# A nanobody against a cupin domain

## The starting design and how it sat

The starting design was a nanobody (VHH) modelled against the strands and adjoining loops of an (S)-ureidoglycine aminohydrolase cupin domain-containing protein.

Target sequence: MTPIVKRLTADTEFSPQTPVAQPLGDVISQTRVAISQVLEDPRVSLGLWECTPGTWRRQVLQAEYSYFISGKGQFTPDEGEPIHFQGGDAVYFAPGTTGVWNIEETVTKHYFIVG

Starting nanobody: QVQLVESGGGLVQPGGSLRLSCVASGFSISSSPSLSVGWFRQAPGKEREGLSLIRNYGGGATSYSDSVKGRFTISRDNAKNTVYLQMNSLKPEDTAVYYCVAKDIIDEDLFVYWGQGTQVTVSS

Predicted starting complex, target first:
Amino acid sequence: MTPIVKRLTADTEFSPQTPVAQPLGDVISQTRVAISQVLEDPRVSLGLWECTPGTWRRQVLQAEYSYFISGKGQFTPDEGEPIHFQGGDAVYFAPGTTGVWNIEETVTKHYFIVG
Amino acid sequence: QVQLVESGGGLVQPGGSLRLSCVASGFSISSSPSLSVGWFRQAPGKEREGLSLIRNYGGGATSYSDSVKGRFTISRDNAKNTVYLQMNSLKPEDTAVYYCVAKDIIDEDLFVYWGQGTQVTVSS
Repeated sequence: MTPIVKRLTADTEFSPQTPVAQPLGDVISQTRVAISQVLEDPRVSLGLWECTPGTWRRQVLQAEYSYFISGKGQFTPDEGEPIHFQGGDAVYFAPGTTGVWNIEETVTKHYFIVG
Repeated sequence: QVQLVESGGGLVQPGGSLRLSCVASGFSISSSPSLSVGWFRQAPGKEREGLSLIRNYGGGATSYSDSVKGRFTISRDNAKNTVYLQMNSLKPEDTAVYYCVAKDIIDEDLFVYWGQGTQVTVSS
């Protein structure tokens, strides 16, 4: 039996920055990840995500819990009220959620995705 | 169409070795900086178990589960669009279907691609 408790650390640096695919303005957010690799369950992906300022469209494919370490902005779902966030906040995204990120200050967050 | 195809499975005696291959088509395993490719396995009646991962960043860093560390080695050949799993010192407990899995995070979304699996049987 593999251990049931594991310390998660970033074993590697962040990936190179990549521009978002669907920007909605002149300031194009850049994203990068640092994947904390736990391979025991293929349904789970977790790590760090960084996003620089910009406005861009997102589709949420799997359930996601995110804890914002730092940064500021809002997520506006296509159906519903905007969610404002800053460091210390947590947000849950249901699968199939569509909407718009407005990143005001560079975001760093832990993400946990279940697919 | 994105596709992962595993090969190299088969029957082997305890203590033996096998090398699995995972050939990708419809995408390049080196094209996305956030992409990783790994190996999972599933024995009859058990849940899928992650074994190893190789990343496209951090110098191609690799990770291993405790169950295979020191016995299995993941590697890749970008020119052949292929990821390998070298399995040494095989045990009956390693009997399972082995799957190649590619994961990527694009615009915060997780994309997961599975191969069809290849059977590995370790039996005397």

Residues are numbered sequentially along each chain, not by an antibody scheme. Every structure, and every verdict on binding, was computed rather than measured.

The nanobody's CDR3 loop supplied much of the interface, placing Glu108 among the target's Trp49, Arg58, Glu64, Trp101 and Lys109. From CDR1, Pro33 rested on target Pro16, and from CDR2, Tyr57 lay along target Thr12, Ser15 and Ile35. The framework also took part, with Phe40 and Trp114 against the target loop around Pro42.

## CDR1 and the flanks of CDR3

The first design changed binder proline 33, the partner of target Pro16, to aspartate. It came out behind the start in the prediction and could not be placed reliably on the target. A carboxylate was probably a poor replacement for a rigid, nonpolar ring.

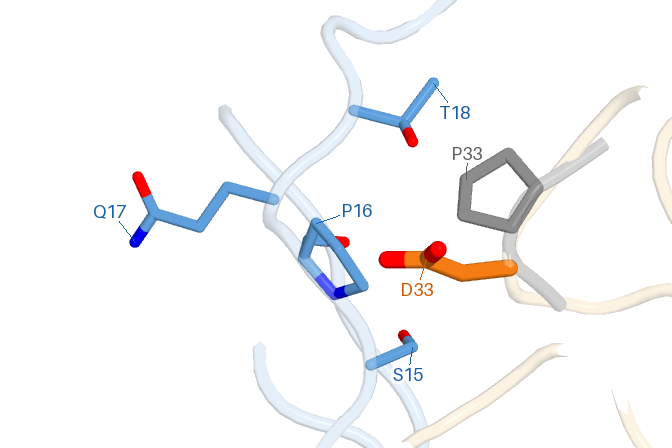
Proline 33 to aspartate, overlaid on the earlier pose, with the old side chain gray, the new one orange and target Ser15 to Thr18 blue. These views use one predicted model apiece and draw its polar contacts as dashes; the description keeps to bonds found in a majority of the models.

The next design combined three CDR3 mutations: lysine 103 to arginine, isoleucine 105 to leucine and phenylalanine 111 to leucine. Lys103 had hydrogen-bonded to the target backbone at Pro42 and Val44, Ile105 had touched target Val33 and Tyr111, and Phe111 had covered target Leu61. Together they were predicted to stabilize the complex, and this design became the current lead, the basis for further mutations. Arg103 bonded to the backbone of target Val38 and leaned on Pro42, Leu105 kept its predecessor's partners, and Leu111 only grazed target Leu61. Arginine's longer reach may have helped, but the three effects could not be separated.

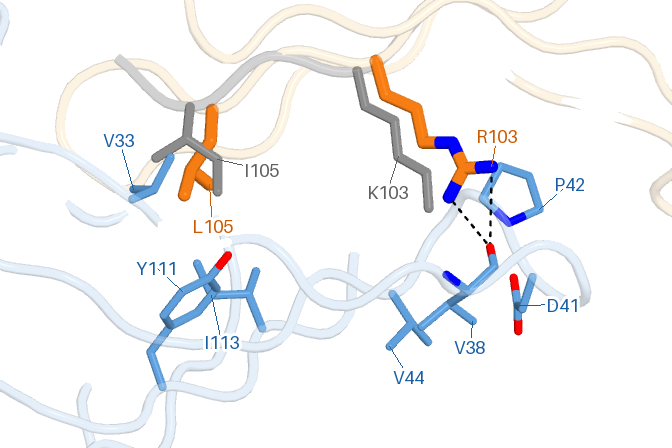
Lysine 103 to arginine and isoleucine 105 to leucine, near target Val33, Val38, Pro42, Val44 and Tyr111.

Proline 33 to aspartate was then repeated in the current lead, where the proline still met target Pro16. Again the mutation was predicted to destabilize the complex, and no dependable pose emerged. The penalty thus held with either version of CDR3.

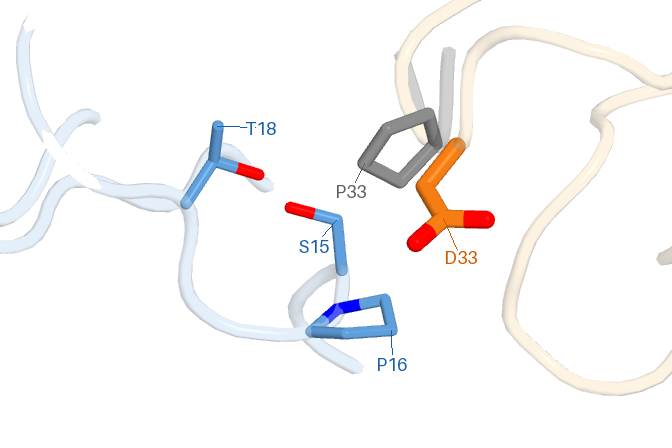
Proline 33 to aspartate beside target Ser15, Pro16 and Thr18.

## CDR2 and its neighbouring loops

Another design changed binder arginine 55 to glutamine, tyrosine 57 to arginine and leucine 111 to valine. Tyr57 had lain along target Thr12 to Ser15 and bonded to the Ile35 backbone. Arg55 had only brushed target Thr12, Ile35 and Gln37, as Leu111 had target Leu61. The combination fell behind the current lead in the prediction, and its placement was uncertain. Loss of the broad tyrosine ring was one plausible cause.

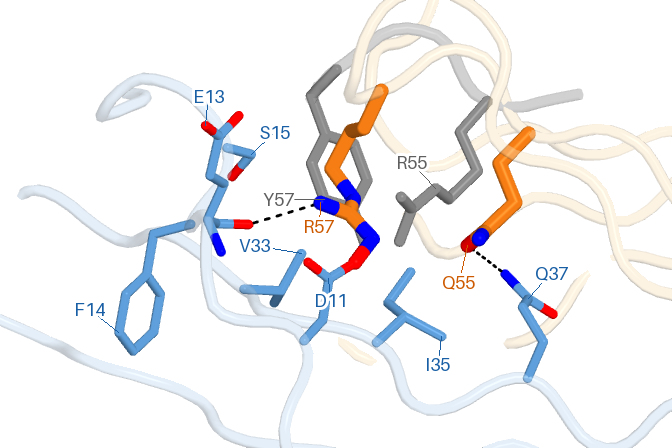
Tyrosine 57 to arginine and arginine 55 to glutamine, near target Glu13, Phe14, Ser15, Ile35 and Gln37.

Arginine 103 to leucine replaced the binder side chain that bonded to the backbone of target Val38 and rested on Pro42. This was predicted to destabilize the complex. Leu103 kept only a faint contact with target Pro42, suggesting that this stretch of backbone needed a long hydrogen-bond donor.

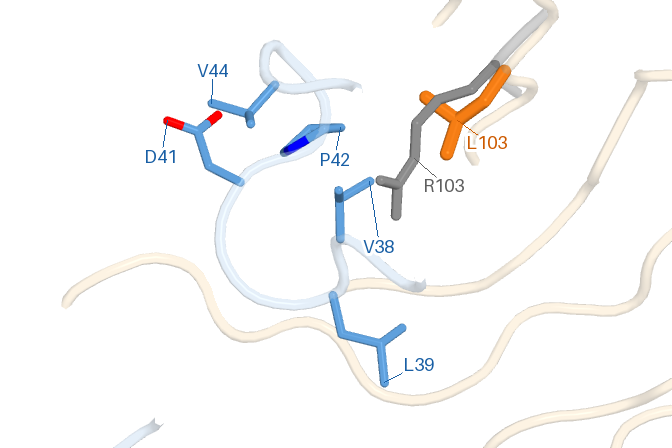
Arginine 103 to leucine beside target Val38, Pro42 and Val44.

One design altered all three binder loops, with proline 33 to lysine, tyrosine 57 to lysine and aspartate 107 to serine. Pro33 and Tyr57 had lined the target from Thr12 to Pro16, while Asp107 had bonded to the backbone of target Ala21 and touched Trp56. It came out far behind in the prediction, without a trustworthy pose. Several separate footholds were probably disturbed at once.

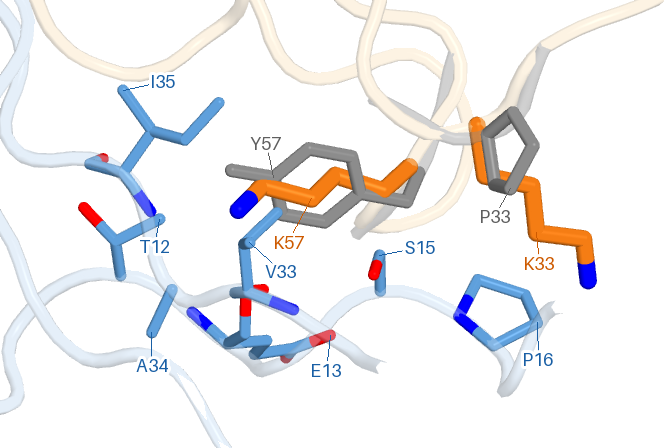
Tyrosine 57 to lysine and proline 33 to lysine, overlaid on the earlier pose near target Thr12, Ser15, Pro16 and Ile35.

Binder leucine 111, at the fringe of target Leu61, was next changed to isoleucine. Predicted stability was essentially unchanged, and the current lead kept leucine. Ile111 made the same glancing contact, so branching probably mattered little there.

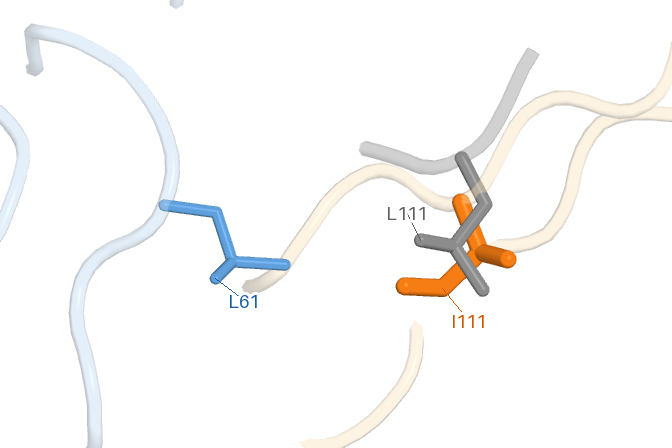
Leucine 111 to isoleucine next to target Leu61.

Arginine 55 to threonine shortened a CDR2 side chain that only skimmed target Thr12, Ile35 and Gln37. The mutation was predicted to destabilize the complex severely, and the nanobody had no well-defined position. Arginine's sparse contacts did not explain so large an effect; a role in supporting the loop was possible.

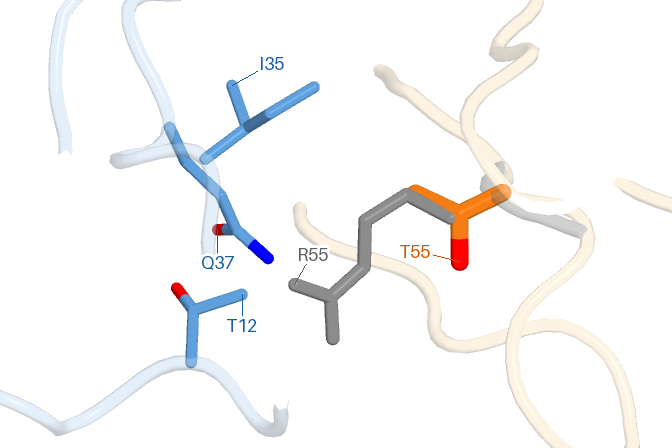
Arginine 55 to threonine, overlaid on the earlier pose near target Thr12, Ile35 and Gln37.

## The middle of CDR3

A further design combined binder arginine 103 to leucine, aspartate 107 to isoleucine and glutamate 108 to tyrosine. Arg103 and Asp107 had bonded to the target backbone at Val38 and Ala21, respectively. Glu108 had formed salt bridges with target Arg58 and Lys109 and a hydrogen bond with Trp101, while lying near the like-charged Glu64. The prediction put this design far behind and gave no credible arrangement. Leu103 had already been unfavourable alone, and losing the aspartate's bond or crowding the site with tyrosine may have added to the cost.

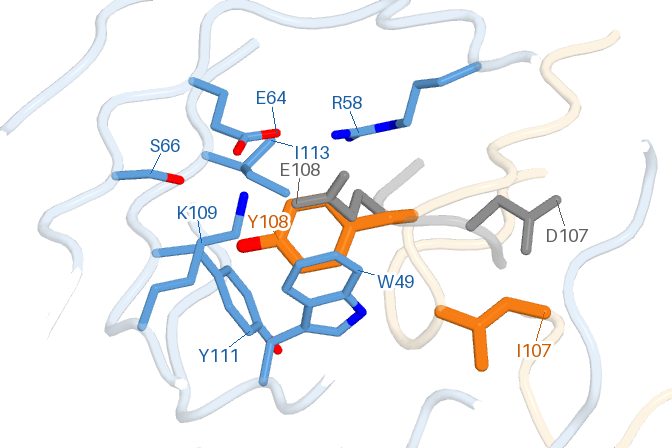
Glutamate 108 to tyrosine and aspartate 107 to isoleucine, with target Trp49, Arg58, Glu64, Lys109 and Tyr111.

Aspartate 109 to asparagine removed a binder charge while preserving shape. The aspartate had formed a salt bridge with target Arg58, touched Leu61 and bonded to its backbone. This design came out far ahead in the prediction and became the current lead. Asn109 gave up the salt bridge, kept its hold on target Leu61 and added a hydrogen bond to the Gln59 backbone. Elsewhere, binder Arg103 gained a bond to the backbone of target Pro42, and Leu105 lost touch with target Val33. An amide can donate hydrogen bonds as well as accept them, which probably suited this stretch of backbone better than a carboxylate.

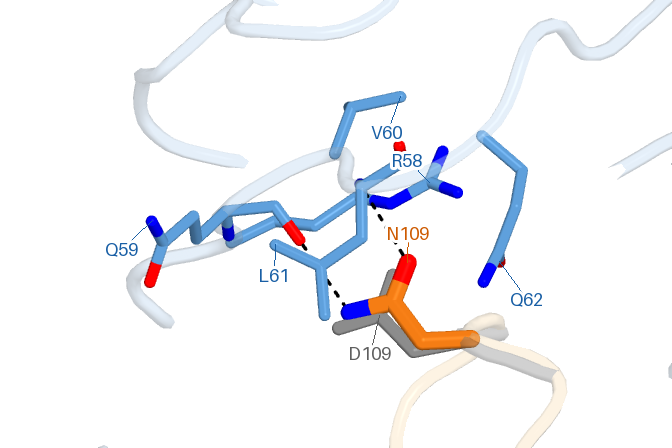
Aspartate 109 to asparagine along target Arg58 to Gln62.

Leucine 105 to aspartate, leucine 110 to methionine and valine 112 to methionine were then made together in CDR3. Leu105 had rested on target Tyr111 and Val112 on target Pro42. Leu110 had lain against target Arg43, Val44 and Ser45, with its own backbone bonded to target Gln62. A large destabilization was predicted, and the new contacts could not be read reliably. A charge against the aromatic ring may have been costly, although either methionine could also have contributed.

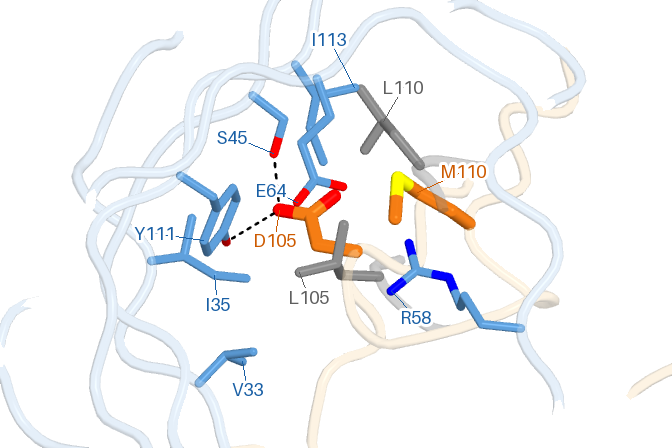
Leucine 110 to methionine and leucine 105 to aspartate, near target Val33, Ser45, Tyr111 and Ile113.

## Along the target from Val33 to Ser45

The next design changed binder serine 34 to glycine, arginine 55 to tyrosine and tyrosine 57 to phenylalanine. In the current lead, Ser34 lightly touched target Val33 and Ile35. Arg55 and Tyr57 both bonded to the backbone of target Ile35, and Tyr57 also met target Phe14 and Ser15. The design came out behind in the prediction. Tyr55 bonded to target Asp11 and Phe57 spread along target Thr12 to Ser15 and Ile35, but neither held the Ile35 backbone. Binder Pro33, Phe40 and Ser63 also lost contacts. The added aromatic packing apparently did not repay these losses.

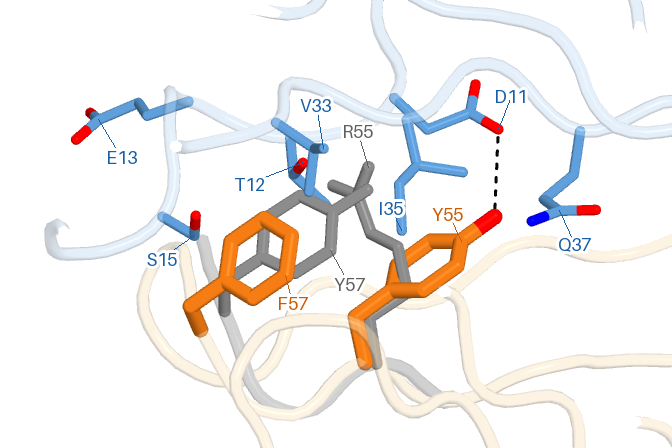
Tyrosine 57 to phenylalanine and arginine 55 to tyrosine, with target Asp11, Thr12, Ser15 and Ile35.

Arginine 103 to lysine restored the binder's starting residue, where arginine now bonded to the target backbone at Val38, Pro42 and Val44. The reversal was predicted to destabilize the complex. Lys103 touched target Ser45 but bonded only to Val44, probably because its compact amine could not span as much backbone as a guanidinium group.

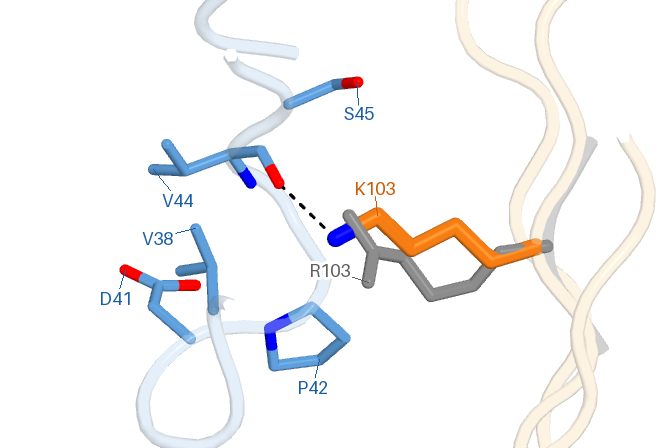
Arginine 103 to lysine near target Val38, Pro42, Val44 and Ser45.

## The site around target Trp49 and Arg58

Another design carried binder aspartate 107 to leucine, glutamate 108 to valine and leucine 110 to tyrosine. The old residues had engaged, respectively, target Ala21 and Trp56, the site around target Arg58, and target Arg43 to Ser45. It finished far behind in the prediction, and the nanobody shifted. The Leu107 backbone now bonded to target Arg58, Val108 moved to target Ala21 and Gln22, and Tyr110 met target Ile113. The altered loop seemingly no longer fitted its original seat.

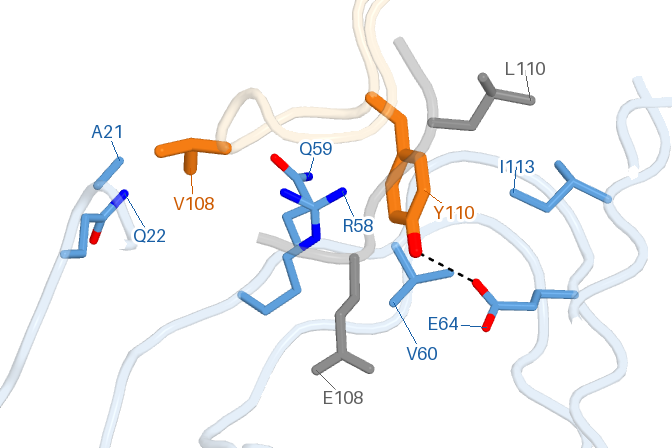
Glutamate 108 to valine and leucine 110 to tyrosine, with the old binder overlaid on the new pose near target Ala21, Gln22, Arg58 and Ile113.

Binder glutamate 108 to methionine was made alone. The glutamate had touched target Trp49, bonded to Trp101 and paired with Arg58 and Lys109, close to Glu64. The mutation was predicted to stabilize the complex and was carried into the current lead. Met108 lost the polar bonds but nestled among target Trp49, Arg58, Lys109, Tyr111 and Ile113. A long, flexible, neutral chain probably filled this partly nonpolar pocket while escaping repulsion from target Glu64.

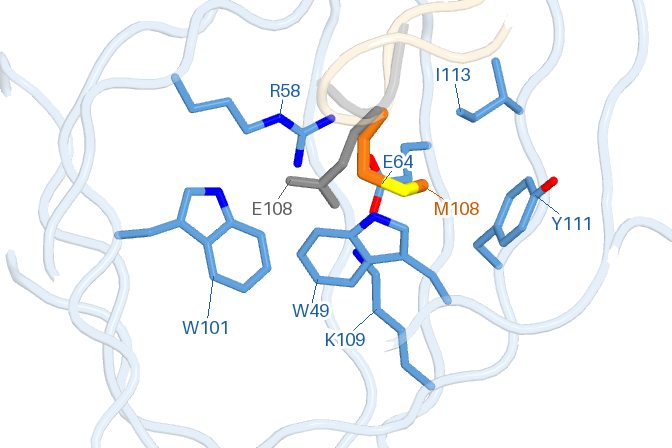
Glutamate 108 to methionine among target Trp49, Arg58, Glu64, Lys109, Tyr111 and Ile113.

## The target loops at Pro42 and Pro16

Arginine 103 to lysine was repeated in this background, where the binder's arginine touched target Pro42 and bonded only to the Val44 backbone. The two designs came out about level in the prediction, and arginine stayed. Lys103 reproduced these contacts, although binder Leu53 lost target Gln37. Arginine's advantage therefore seemed to depend on reaching additional backbone groups.

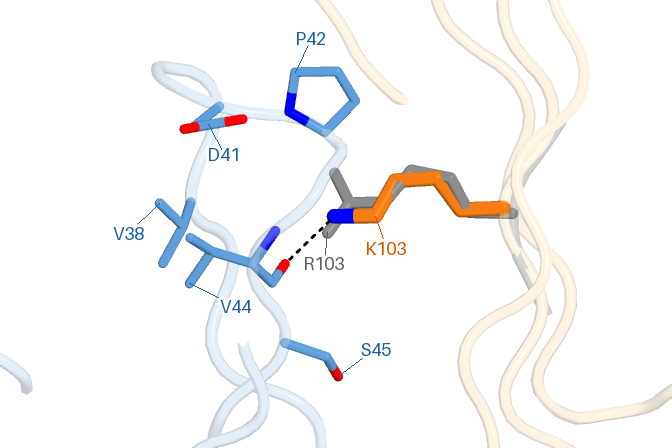
Arginine 103 to lysine beside target Val38, Asp41, Pro42 and Val44.

Binder proline 33, still resting on target Pro16, was changed to arginine. The prediction placed this design behind the current lead. Arg33 also touched target Pro16, so contact alone did not explain the result. As with aspartate, added charge or lost rigidity may have been responsible.

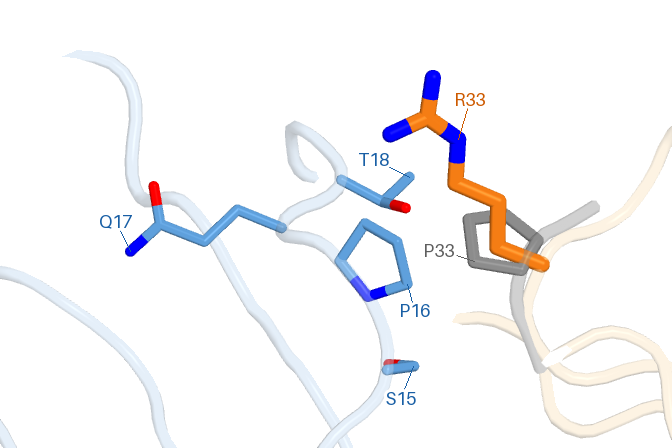
Proline 33 to arginine along target Ser15 to Thr18.

## The interface as a whole

The best design of the series differed from the start by Arg103, Leu105, Met108, Asn109 and Leu111. It came out far ahead of the start in the prediction, although its interface was modelled with only moderate confidence.

Final nanobody: QVQLVESGGGLVQPGGSLRLSCVASGFSISSSPSLSVGWFRQAPGKEREGLSLIRNYGGGATSYSDSVKGRFTISRDNAKNTVYLQMNSLKPEDTAVYYCVARDLIDMNLLVYWGQGTQVTVSS

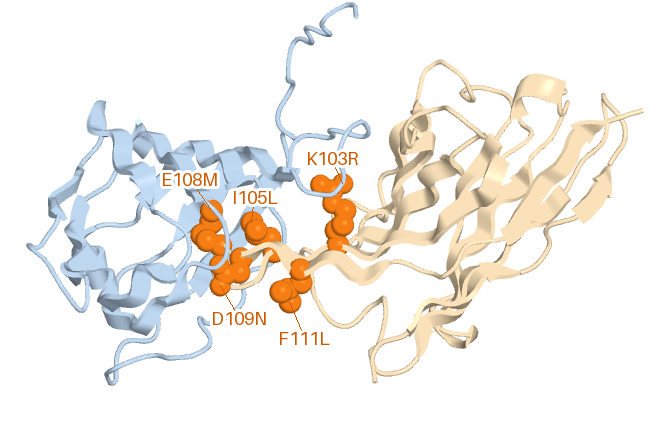
The final complex, with the target pale blue, the binder pale orange and side chains that differ from the start as orange spheres.

The predictions favoured a CDR3 with neutral residues near target Arg58, even at the price of salt bridges: a flexible, nonpolar methionine at binder position 108 and a backbone-bonding amide at 109. Position 103 called for a long hydrogen-bond donor, with arginine matching or beating lysine, while 111 accepted leucine or isoleucine. Outside CDR3, binder Pro33 and Arg55 were preferred to each single replacement tried.

The favoured binder also retained Tyr57 and Asp107 for bonds to the target backbone, and Leu105 and Leu110 for nonpolar packing, although these were only ever mutated in groups. The predictions argued against charge at binder position 33, threonine at 55, leucine at 103, and replacing several of these contact residues at once with side chains of very different size or polarity.